A binder for this site on an NAD(P)H-dependent oxidoreductase from Bacillaceae faces a mixed surface, where aromatic and aliphatic side chains lie among amides, acids and lysines. It must cover nonpolar groups while leaving polar ones with access to water or another partner. The variants of a 70-residue minibinder ranked here addressed that problem. All structures and outcomes were predicted by modelling, and none was tested in the laboratory.

Target sequence: MKIVGISGALSGQKTSQMVNDCLFAVKKANSDIELELIDLKDFDIEFMKGLPLSFYNDDTQAVVKKILKADCIVIGTPIYQASISGSLKNLLDLMPERAFKGKVVGYISNAGSDKHFMVAQFHLEPIIRFLGGIIPPKNIFVNFDHFDPEDNIIIDKRVKERITDFGTILVKMTEQLGSDY

Starting binder sequence: VLFFTPDDYDLSDDPSDLRRFSRSFVSYSAKFALAQARADHGPNPTRAQVAAIMDFLLAPELAARRKVDR

The two are predicted to dock like this:
């Protein structure tokens, strides 16, 4: 079983760190799971141009193929301009038809104001569902105030508890899908 | 102040080598592992205590690539 975290920020550390915290929670729930983080900062992902995947550079092809092999995906994004990040949206544009079929796809978002706590529900969930993904019942929003300002580790106890529960539910749902397919 | 960085692992920067995907995972895991080791063992954990958490997070193949002579 392989669970892939995707960090949709091209700058800063909060998005990547909170995705990594989710991956740790997954590993605690089942220590046999193979984890991987795809941080979009590390790759030269091309803009979607309406072409088949084989026409794109090696980084774009490699990232898409790795996502297709995952059994479960955790998507992390900052909230930019009342939506998910542009870099994440572009990656989702590059996914083939039904790329998330048979996969559990959860998400975690962050912003500087609690006013944005529902943005991912309305802007990311429809995309996940269109691609055929199965969304867990609870996903996570993290306010900037819940991070340590120096090392960007999440310090808020309630958020930590939600991440732990999220990891457990992701594993249970993914195991159930594996038994059905 | 971290005990581990991506340079402590035999990782490749070759675009054709997918192991480079692990550099960010190592980096963020190192920060998490230190914080977790402090929660588990007190404010001054040993390198070995932090390494145990790193090895728990990483795939066995990636964990085995940690350089010995840091």
């Amino acid at each position: 079983m392989k669970i892939v975290g995707i960090s949709g920020a091209l700058s800063g550390q909060k998005t990547s760190q909170m995705v990594n915290d989710c991956l740790f929670a997954v590993k605690k729930a089942n220590s046999d799971i193979e984890l991987e983080l795809i941080d979009l900062k590390d790759f030269d992902i091309e803009f979607m141009k309406g072409l088949p995947l084989s026409f794109y550079n090696d980084d774009t092809q490699a990232v898409v193929k790795k996502i297709l092999k995952a059994d479960c995906i955790v998507i992390g994004t900052p909230i930019y301009q009342a939506s998910i990040s542009g870099s994440l949206k572009n990656l989702l544009d590059l996914m083939p038809e039904r790329a998330f079929k048979g996969k559990v796809v959860g998400y975690i978002s962050n912003a500087g104001s609690d006013k944005h706590f529902m943005v991912a529900q309305f802007h990311l969930e429809p995309i996940i569902r269109f691609l055929g993904g199965i969304i867990p019942p609870k996903n996570i929003f993290v306010n900037f105030d819940h991070f340590d300002p120096e090392d960007n580790i999440i310090i808020d106890k309630r958020v930590k508890e939600r991440i732990t529960d999220f990891g457990t539910i992701l594993v249970k749902m993914t195991e159930q899908l594996g038994s059905d397919y | 102040v971290l005990f581990f960085t991506p340079d402590d692992y035999d990782l490749s920067d070759d675009p054709s080598d997918l192991r480079r995907f692990s550099r960010s995972f190592v980096s963020y895991s190192a920060k998490f592992a230190l914080a977790q080791a402090r929660a588990d063992h007190g404010p001054n954990p040993t390198r070995a205590q932090v390494a145990a958490i790193m090895d728990f997070l990483l795939a066995p193949e990636l964990a085995a690539r940690r350089k010995v002579d840091r």

In the starting model, binder helix 1 supplied most of the interface, from Arg20 to Gln36, while Phe56 and Leu57 of helix 2 met target Phe24. Every mutation was in the binder, and each variant was built on and compared with the reference, the best design up to that round.

## Round 1

In p.Phe21Ala/p.Phe32Ile/p.Phe56Leu, three aromatic rings were replaced. Binder Phe21 had lain against target Phe43, Ala62, Val63 and Lys66, Phe32 against target Asp21 and Phe24, and Phe56 against target Phe24, Lys27 and Lys28. The combination was predicted to be strongly deleterious. No reliable binding mode emerged; lost aromatic packing may have contributed, but no single mutation could be blamed.

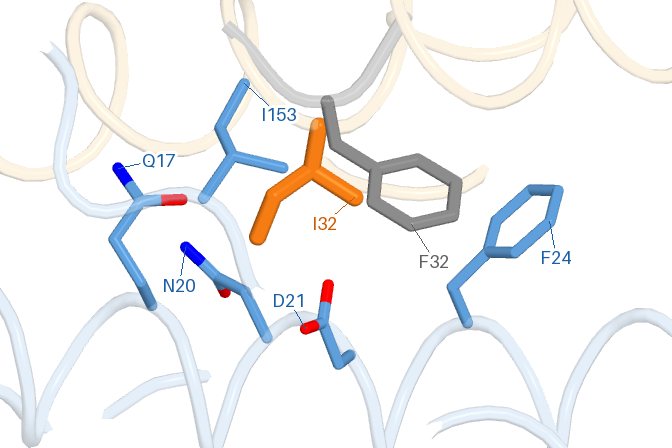
Binder p.Phe32Ile near target Asp21 and Phe24, with the old side chain in gray, the new one in orange and target residues in blue. Here and below, any dashes link polar atoms that lie close in one sampled model; the text counts only contacts that most of the models share.

## Round 2

The single mutation p.Phe25Ile altered a helix 1 residue that had rested on target Asn20, Leu35 and Leu37. Its predicted effect was strongly deleterious, and the binder could not be placed with confidence. Isoleucine is hydrophobic but shorter and β-branched, so this patch probably required the reach or flat shape of the ring.

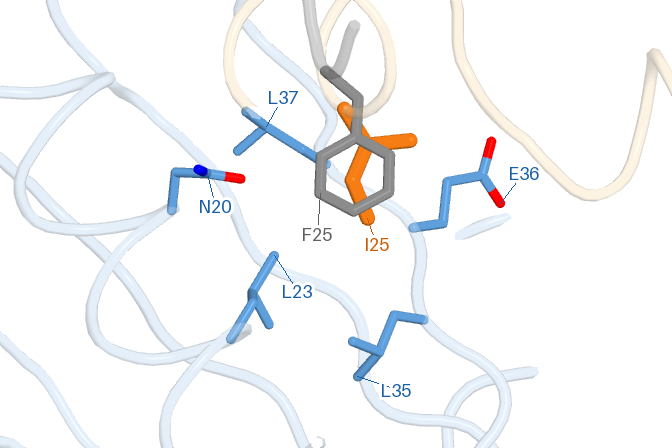
Binder p.Phe25Ile with target Asn20, Leu35 and Leu37.

## Round 3

The mutations p.Arg20Glu/p.Phe25Met/p.Leu57Val spanned helices 1 and 2. Binder Arg20 had contacted target Phe43 and formed a salt bridge with target Asp59, Phe25 had covered the target's Leu35 patch, and Leu57 had met target Phe24. Together they were predicted to be strongly deleterious, and the starting design remained the reference. The complex was too uncertain to interpret, although repulsion from target Asp59 and loss of the ring were both plausible causes.

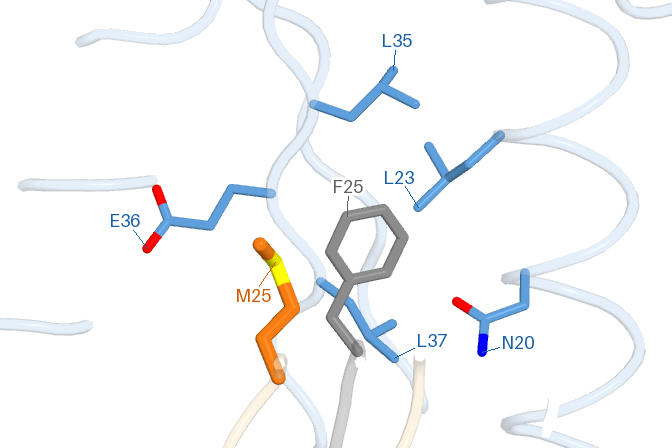
Binder p.Phe25Met beside target Asn20, Leu35 and Leu37.

## Round 4

With p.Phe21Ser/p.Phe32Ile/p.Leu57Ile, the binder changed at Phe21, which had faced target Phe43 and its neighbours, and at Phe32 and Leu57, which had both touched target Phe24. The prediction was strongly deleterious. Without a dependable model of the complex, the contacts offered no explanation, and the three effects could not be separated.

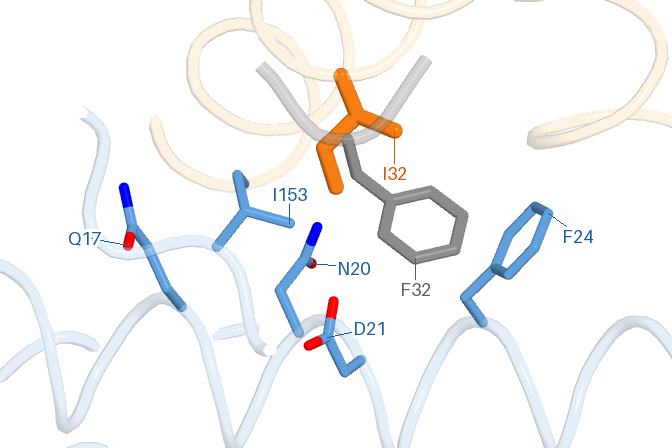
Binder p.Phe32Ile among target Gln17, Asp21 and Phe24.

## Round 5

The mutation p.Phe32Thr put a small hydroxyl-bearing side chain where the helix 1 ring had pressed on target Asp21 and Phe24. It was predicted to be strongly beneficial, and the variant became the reference. Thr32 hydrogen-bonded to target Gln17 and Asp21 while keeping contact with Phe24. Elsewhere, binder Lys31 gained packing against target Gln17, and binder Ile53 against target Phe24. Threonine probably satisfied polar groups that a phenyl ring could only cover, and its size may have let both helices settle closer.

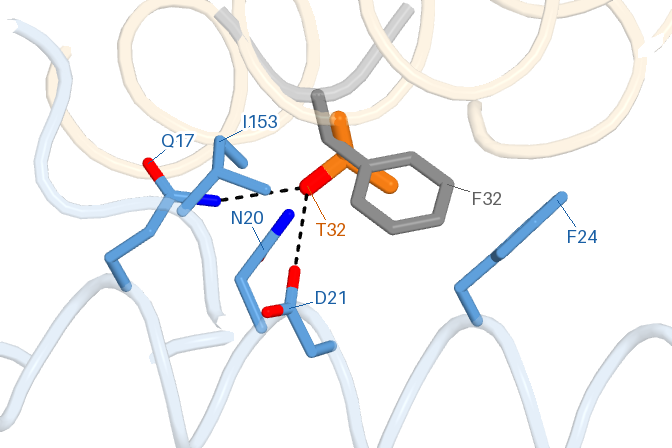
Binder p.Phe32Thr with target Gln17, Asp21 and Phe24.

## Round 6

Three polar residues of helix 1 were exchanged in p.Arg20Ile/p.Lys31Gln/p.Thr32Ile. Arg20 had engaged target Asp59, Phe43 and the Asp42 backbone; Lys31 had reached target Gln13, Gln17 and Ile153; and Thr32 had bonded to target Gln17 and Asp21. This set was predicted to be strongly deleterious and yielded no trustworthy binding mode. Isoleucine could supply neither the salt bridge nor the hydroxyl bonds, a possible explanation that the combined change could not isolate.

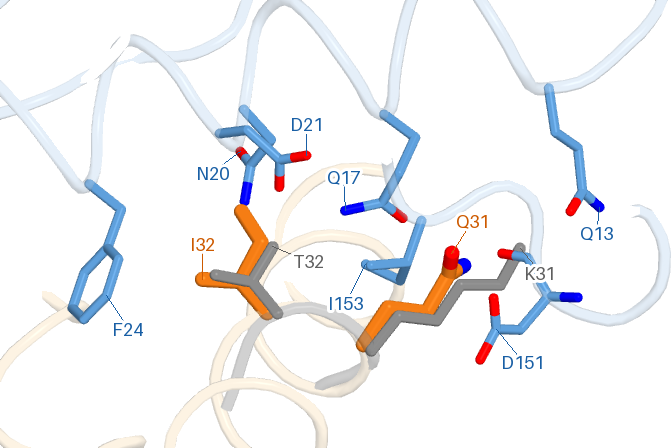
Binder p.Lys31Gln/p.Thr32Ile laid onto the earlier design's pose, near target Gln13, Gln17, Asp21 and Ile153.

## Round 7

In p.Phe21Ser/p.Ser27Lys/p.Ala59Gly, only Phe21 had made steady contacts, with target Phe43, Ala62, Val63 and Lys66; binder Ser27 lay in helix 1 and Ala59 in a loop. The variant was predicted to be beneficial, and all three mutations were carried forward. Ser21 hydrogen-bonded to the backbone of target Leu37, while Lys27 and Gly59 just grazed target Gln13 and Lys27, respectively. The new bond may have helped, but credit could not be assigned. The binder's ring at position 21 was evidently dispensable in this background.

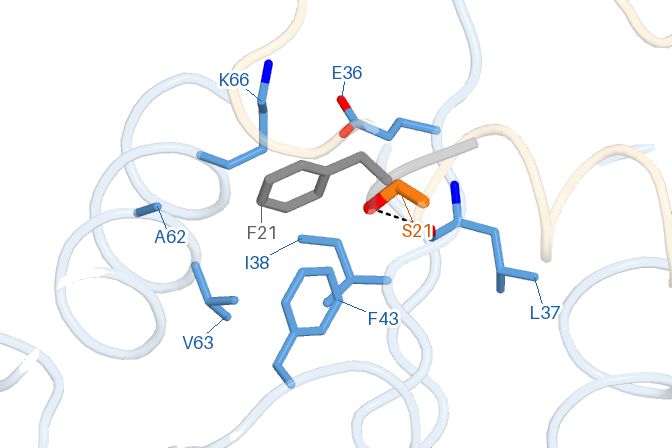
Binder p.Phe21Ser near target Glu36, Leu37, Phe43 and Lys66.

## Round 8

The mutation p.Asp14Leu removed a negative charge from a binder loop position with no steady target contact. A beneficial effect was predicted, making this variant the reference. Leu14 also stayed clear of the target, but nearby binder Asp17 now lay against target Ala62 and Lys66 and formed a salt bridge with the latter. The benefit was presumably indirect, perhaps through a shift in the loop leading into helix 1.

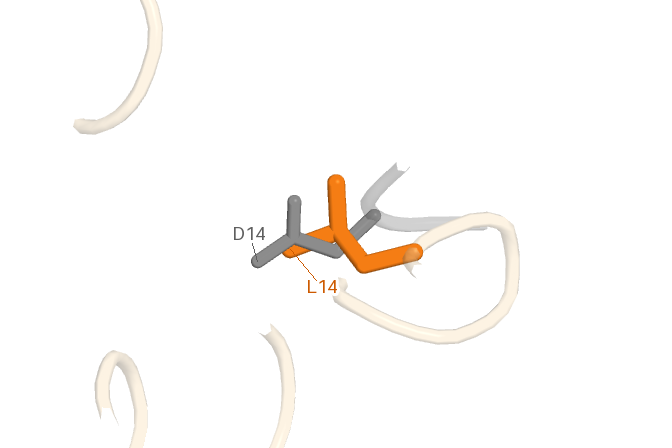
Binder p.Asp14Leu, with no target residue close enough to be drawn.

## Round 9

Before p.Lys31Met, the lysine had hydrogen-bonded to target Gln13 and the Asp151 backbone and leaned on target Gln17 and Ile153. The exchange was predicted to be neutral and was not retained. Met31 packed against target Gln17, Asp151 and Ile153 without those bonds, suggesting that a long, flexible chain mattered more than its terminal charge.

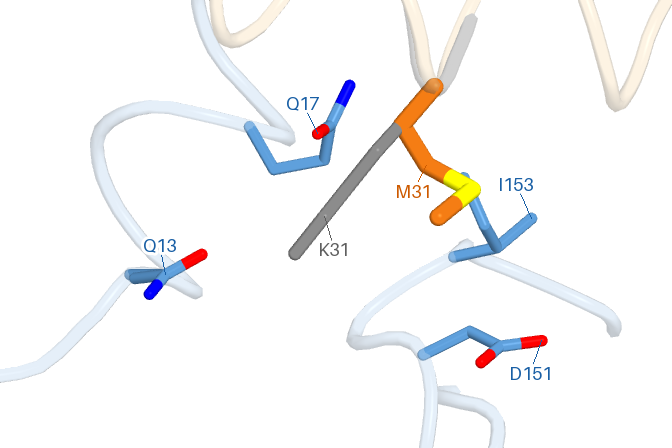
Binder p.Lys31Met with target Gln13, Gln17, Asp151 and Ile153.

## Round 10

An acid entered helix 1 with p.Leu18Asp, where leucine had only brushed target Glu36 and Lys66. The predicted effect was neutral, leaving the reference unchanged. Asp18 formed a salt bridge with target Lys66 but also approached the like charge of Glu36, so attraction and repulsion may have cancelled.

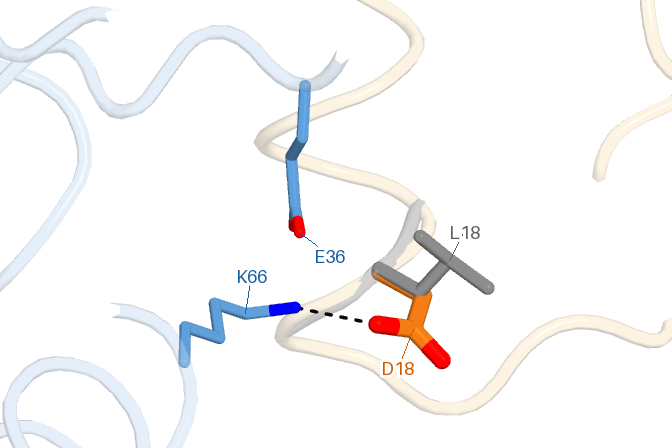
Binder p.Leu18Asp beside target Glu36 and Lys66.

## Round 11

The same acid was part of p.Leu18Asp/p.Ser21Ala/p.Leu57Met. In the reference, Leu18 skirted target Glu36 and Lys66, Ser21 now hydrogen-bonded to target Glu36, and Leu57 touched target Phe24. Predicted to be neutral, the combination was set aside. Asp18 again met both charges, Ala21 made only glancing contact with target Glu36, Leu37 and Phe43, and Met57 spread over target Leu23, Phe24 and Leu35. Either the serine's bond contributed little or other changes offset its loss.

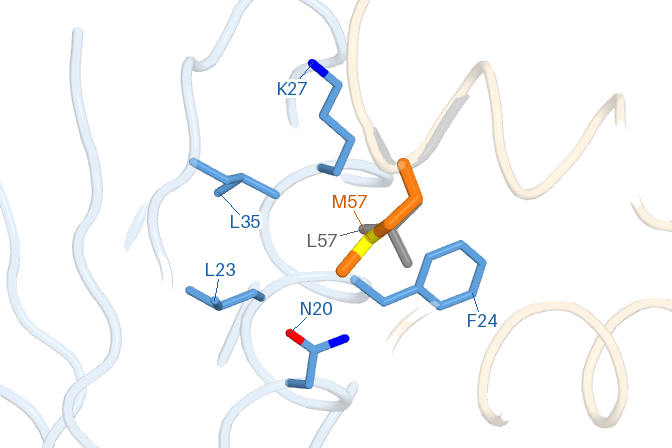
Binder p.Leu57Met near target Leu23, Phe24 and Leu35.

## Round 12

The mutation p.Lys27Arg kept the positive charge at a helix 1 position that had scarcely reached target Gln13. It was predicted to be neutral, and lysine stayed. Arg27 made no persistent target contact, consistent with a peripheral position that contributed little directly.

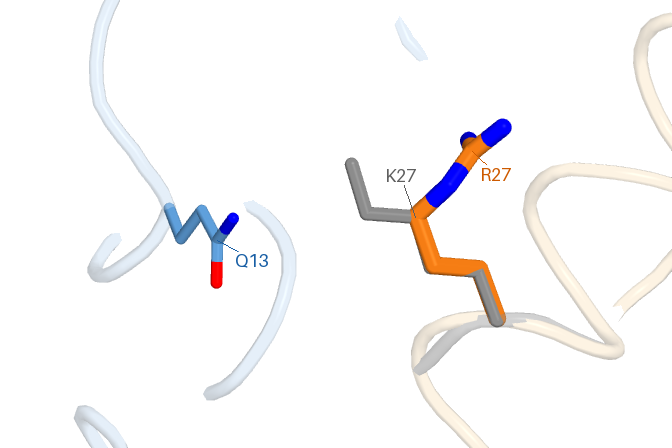
Binder p.Lys27Arg with target Gln13.

## Round 13

In helix 2, p.Leu57Val shortened a side chain that had rested on target Phe24. Modelling gave a neutral outcome, and the reference was kept. Val57 still reached that ring, so a smaller aliphatic group appeared sufficient. This hinted that the other mutations had driven the result of round 3, although the background differed.

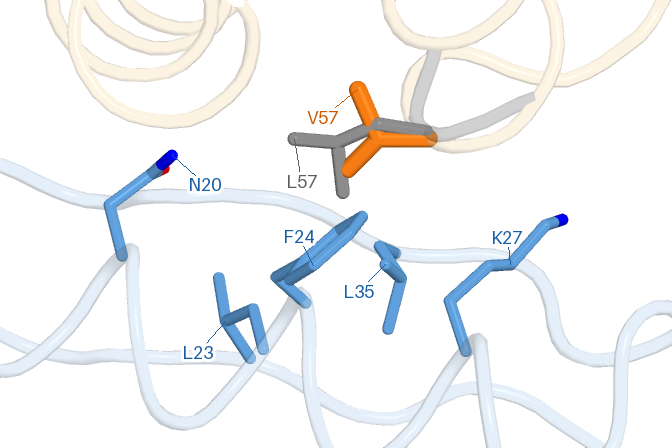
Binder p.Leu57Val beside target Leu23, Phe24 and Lys27.

## Round 14

Taken alone, p.Leu57Met replaced the same leucine on target Phe24 with a longer, unbranched chain. This too was predicted to be neutral and was not adopted. Met57 added contact with target Leu23 and Leu35, but the wider coverage brought no evident gain. Touching target Phe24, as leucine, valine and methionine all did, seemed to be enough.

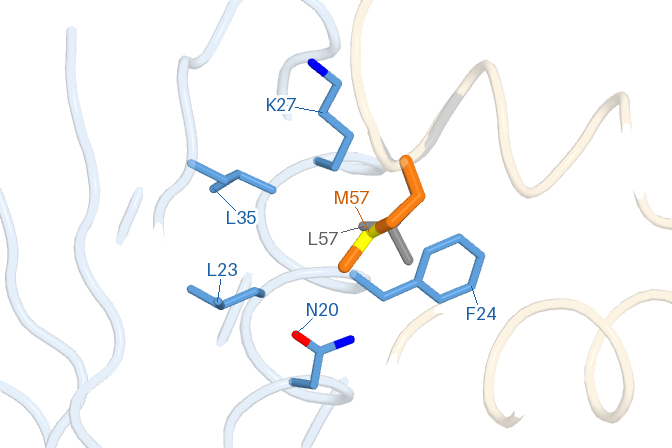
Binder p.Leu57Met among target Leu23, Phe24, Lys27 and Leu35.

## Round 15

The mutation p.Tyr28Arg replaced a central helix 1 ring that had lain across target Gln13, Ser16, Gln17, Asn20 and Leu37, with a backbone hydrogen bond to Gln17. The outcome was predicted to be neutral, so tyrosine remained. Arg28 preserved those contacts and added hydrogen bonds to target Gln13 and Gln17. The cost of desolvating and ordering arginine may have balanced the new bonds.

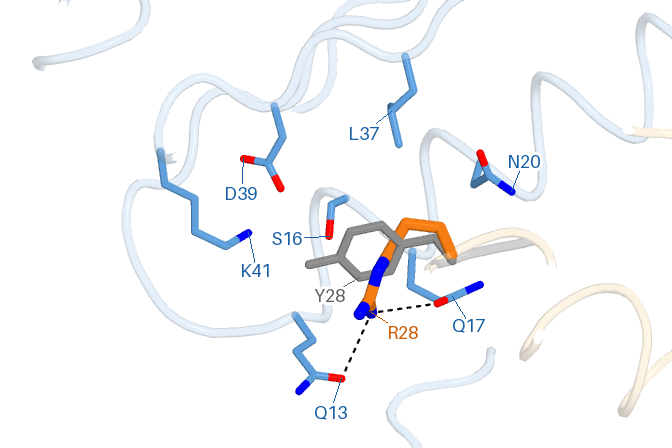
Binder p.Tyr28Arg with target Gln13, Ser16, Gln17, Asn20 and Leu37.

## Round 16

With p.Arg20Met, an uncharged chain replaced the arginine that had paired with target Asp59, bonded to the Asp42 backbone and lain against Phe43. A neutral effect was predicted, and the reference stood. Met20 packed against target Asp42 and Phe43 without either polar interaction. The salt bridge probably offered little net advantage over nonpolar contact, which did not imply that an acid would be tolerated.

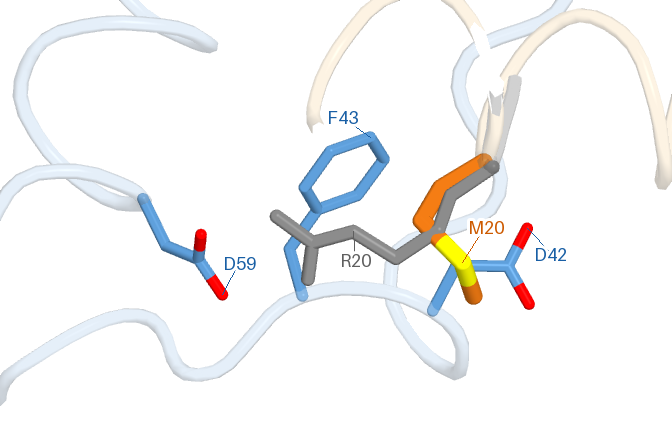
Binder p.Arg20Met near target Asp42, Phe43 and Asp59.

## Round 17

The mutation p.Tyr28Phe removed the hydroxyl from the ring covering target Gln13, Ser16, Gln17, Asn20 and Leu37. It was predicted to be neutral and was not carried forward. Phe28 kept the same packing and the backbone bond to target Gln17. Together with the arginine variant, this suggested that coverage mattered more here than side-chain hydrogen bonding.

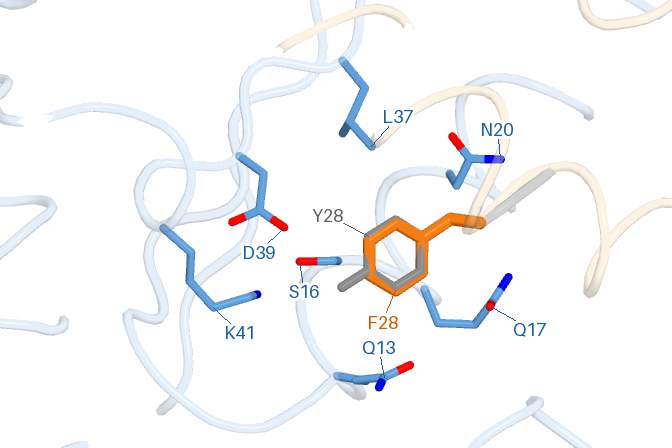
Binder p.Tyr28Phe beside target Gln13, Ser16, Gln17, Asn20 and Leu37.

## Round 18

In p.Thr32Trp, an indole replaced the threonine that had hydrogen-bonded to target Gln17 and Asp21 and touched Phe24. The change was predicted to be strongly deleterious. Trp32 lay against target Phe24, Lys28 and Ile153 but made neither bond. Binder Phe25 and Ser29 gained contact with target Phe24, whereas Ser29 lost its bond to target Asn20 and binder Lys31 its packing against target Gln17 and Ile153. The bulky ring probably displaced helix 1 from its polar partners.

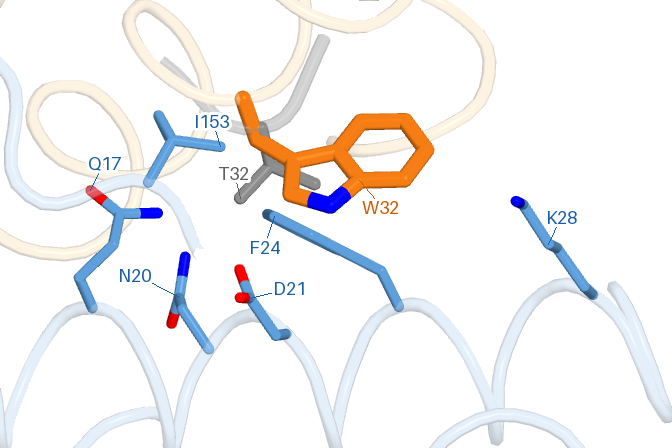
Binder p.Thr32Trp with target Gln17, Asp21, Phe24, Lys28 and Ile153.

## The resulting design

The best design overall was the reference established in round 8, carrying p.Asp14Leu/p.Phe21Ser/p.Ser27Lys/p.Phe32Thr/p.Ala59Gly. Relative to the start, this set was predicted to be strongly beneficial, and its interface was modelled with confidence.

Final binder sequence: VLFFTPDDYDLSDLPSDLRRSSRSFVKYSAKTALAQARADHGPNPTRAQVAAIMDFLLGPELAARRKVDR

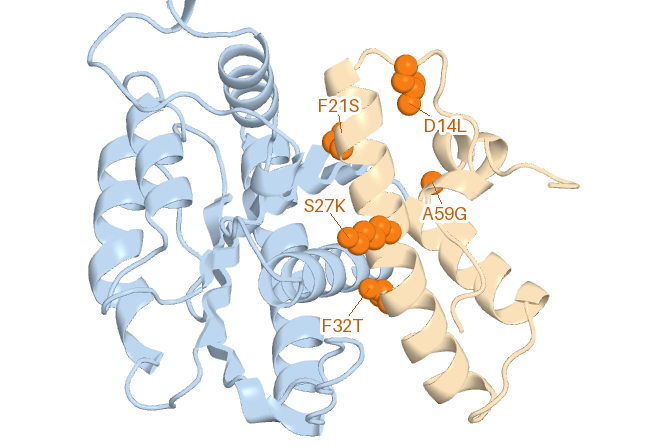
The whole final complex, with the target in pale blue, the binder in pale orange and side chains that differ from the start as orange spheres.

The predictions most clearly favored a small polar residue at binder position 32, where threonine bonded to target Gln17 and Asp21, and phenylalanine at position 25, over target Asn20, Leu35 and Leu37. Around these, they accepted large side chains of varied chemistry: tyrosine, phenylalanine or arginine at binder position 28, lysine or methionine at 31, and arginine or methionine at 20. Leucine, valine and methionine all served at binder position 57, which joined Ile53 and Phe56 against target Phe24. Binder Ser24 and Ser29 bonded to target Asp42 and Asn20, respectively, but were never varied. Leucine was favored over aspartate at binder position 14, apparently indirectly, and Ser21 only as part of a combination.

The predictions argued against a bulky aromatic at binder position 32 and against isoleucine at 25. Isoleucine at 32, methionine at 25, glutamate at 20 and leucine at 56 were among the suspect residues, though they appeared only in deleterious combinations. Overall, the models favored a binder that met the target's leucine patch with a ring, surrounded its Phe24 with nonpolar groups and offered its Gln17 and Asp21 a compact hydrogen-bonding partner.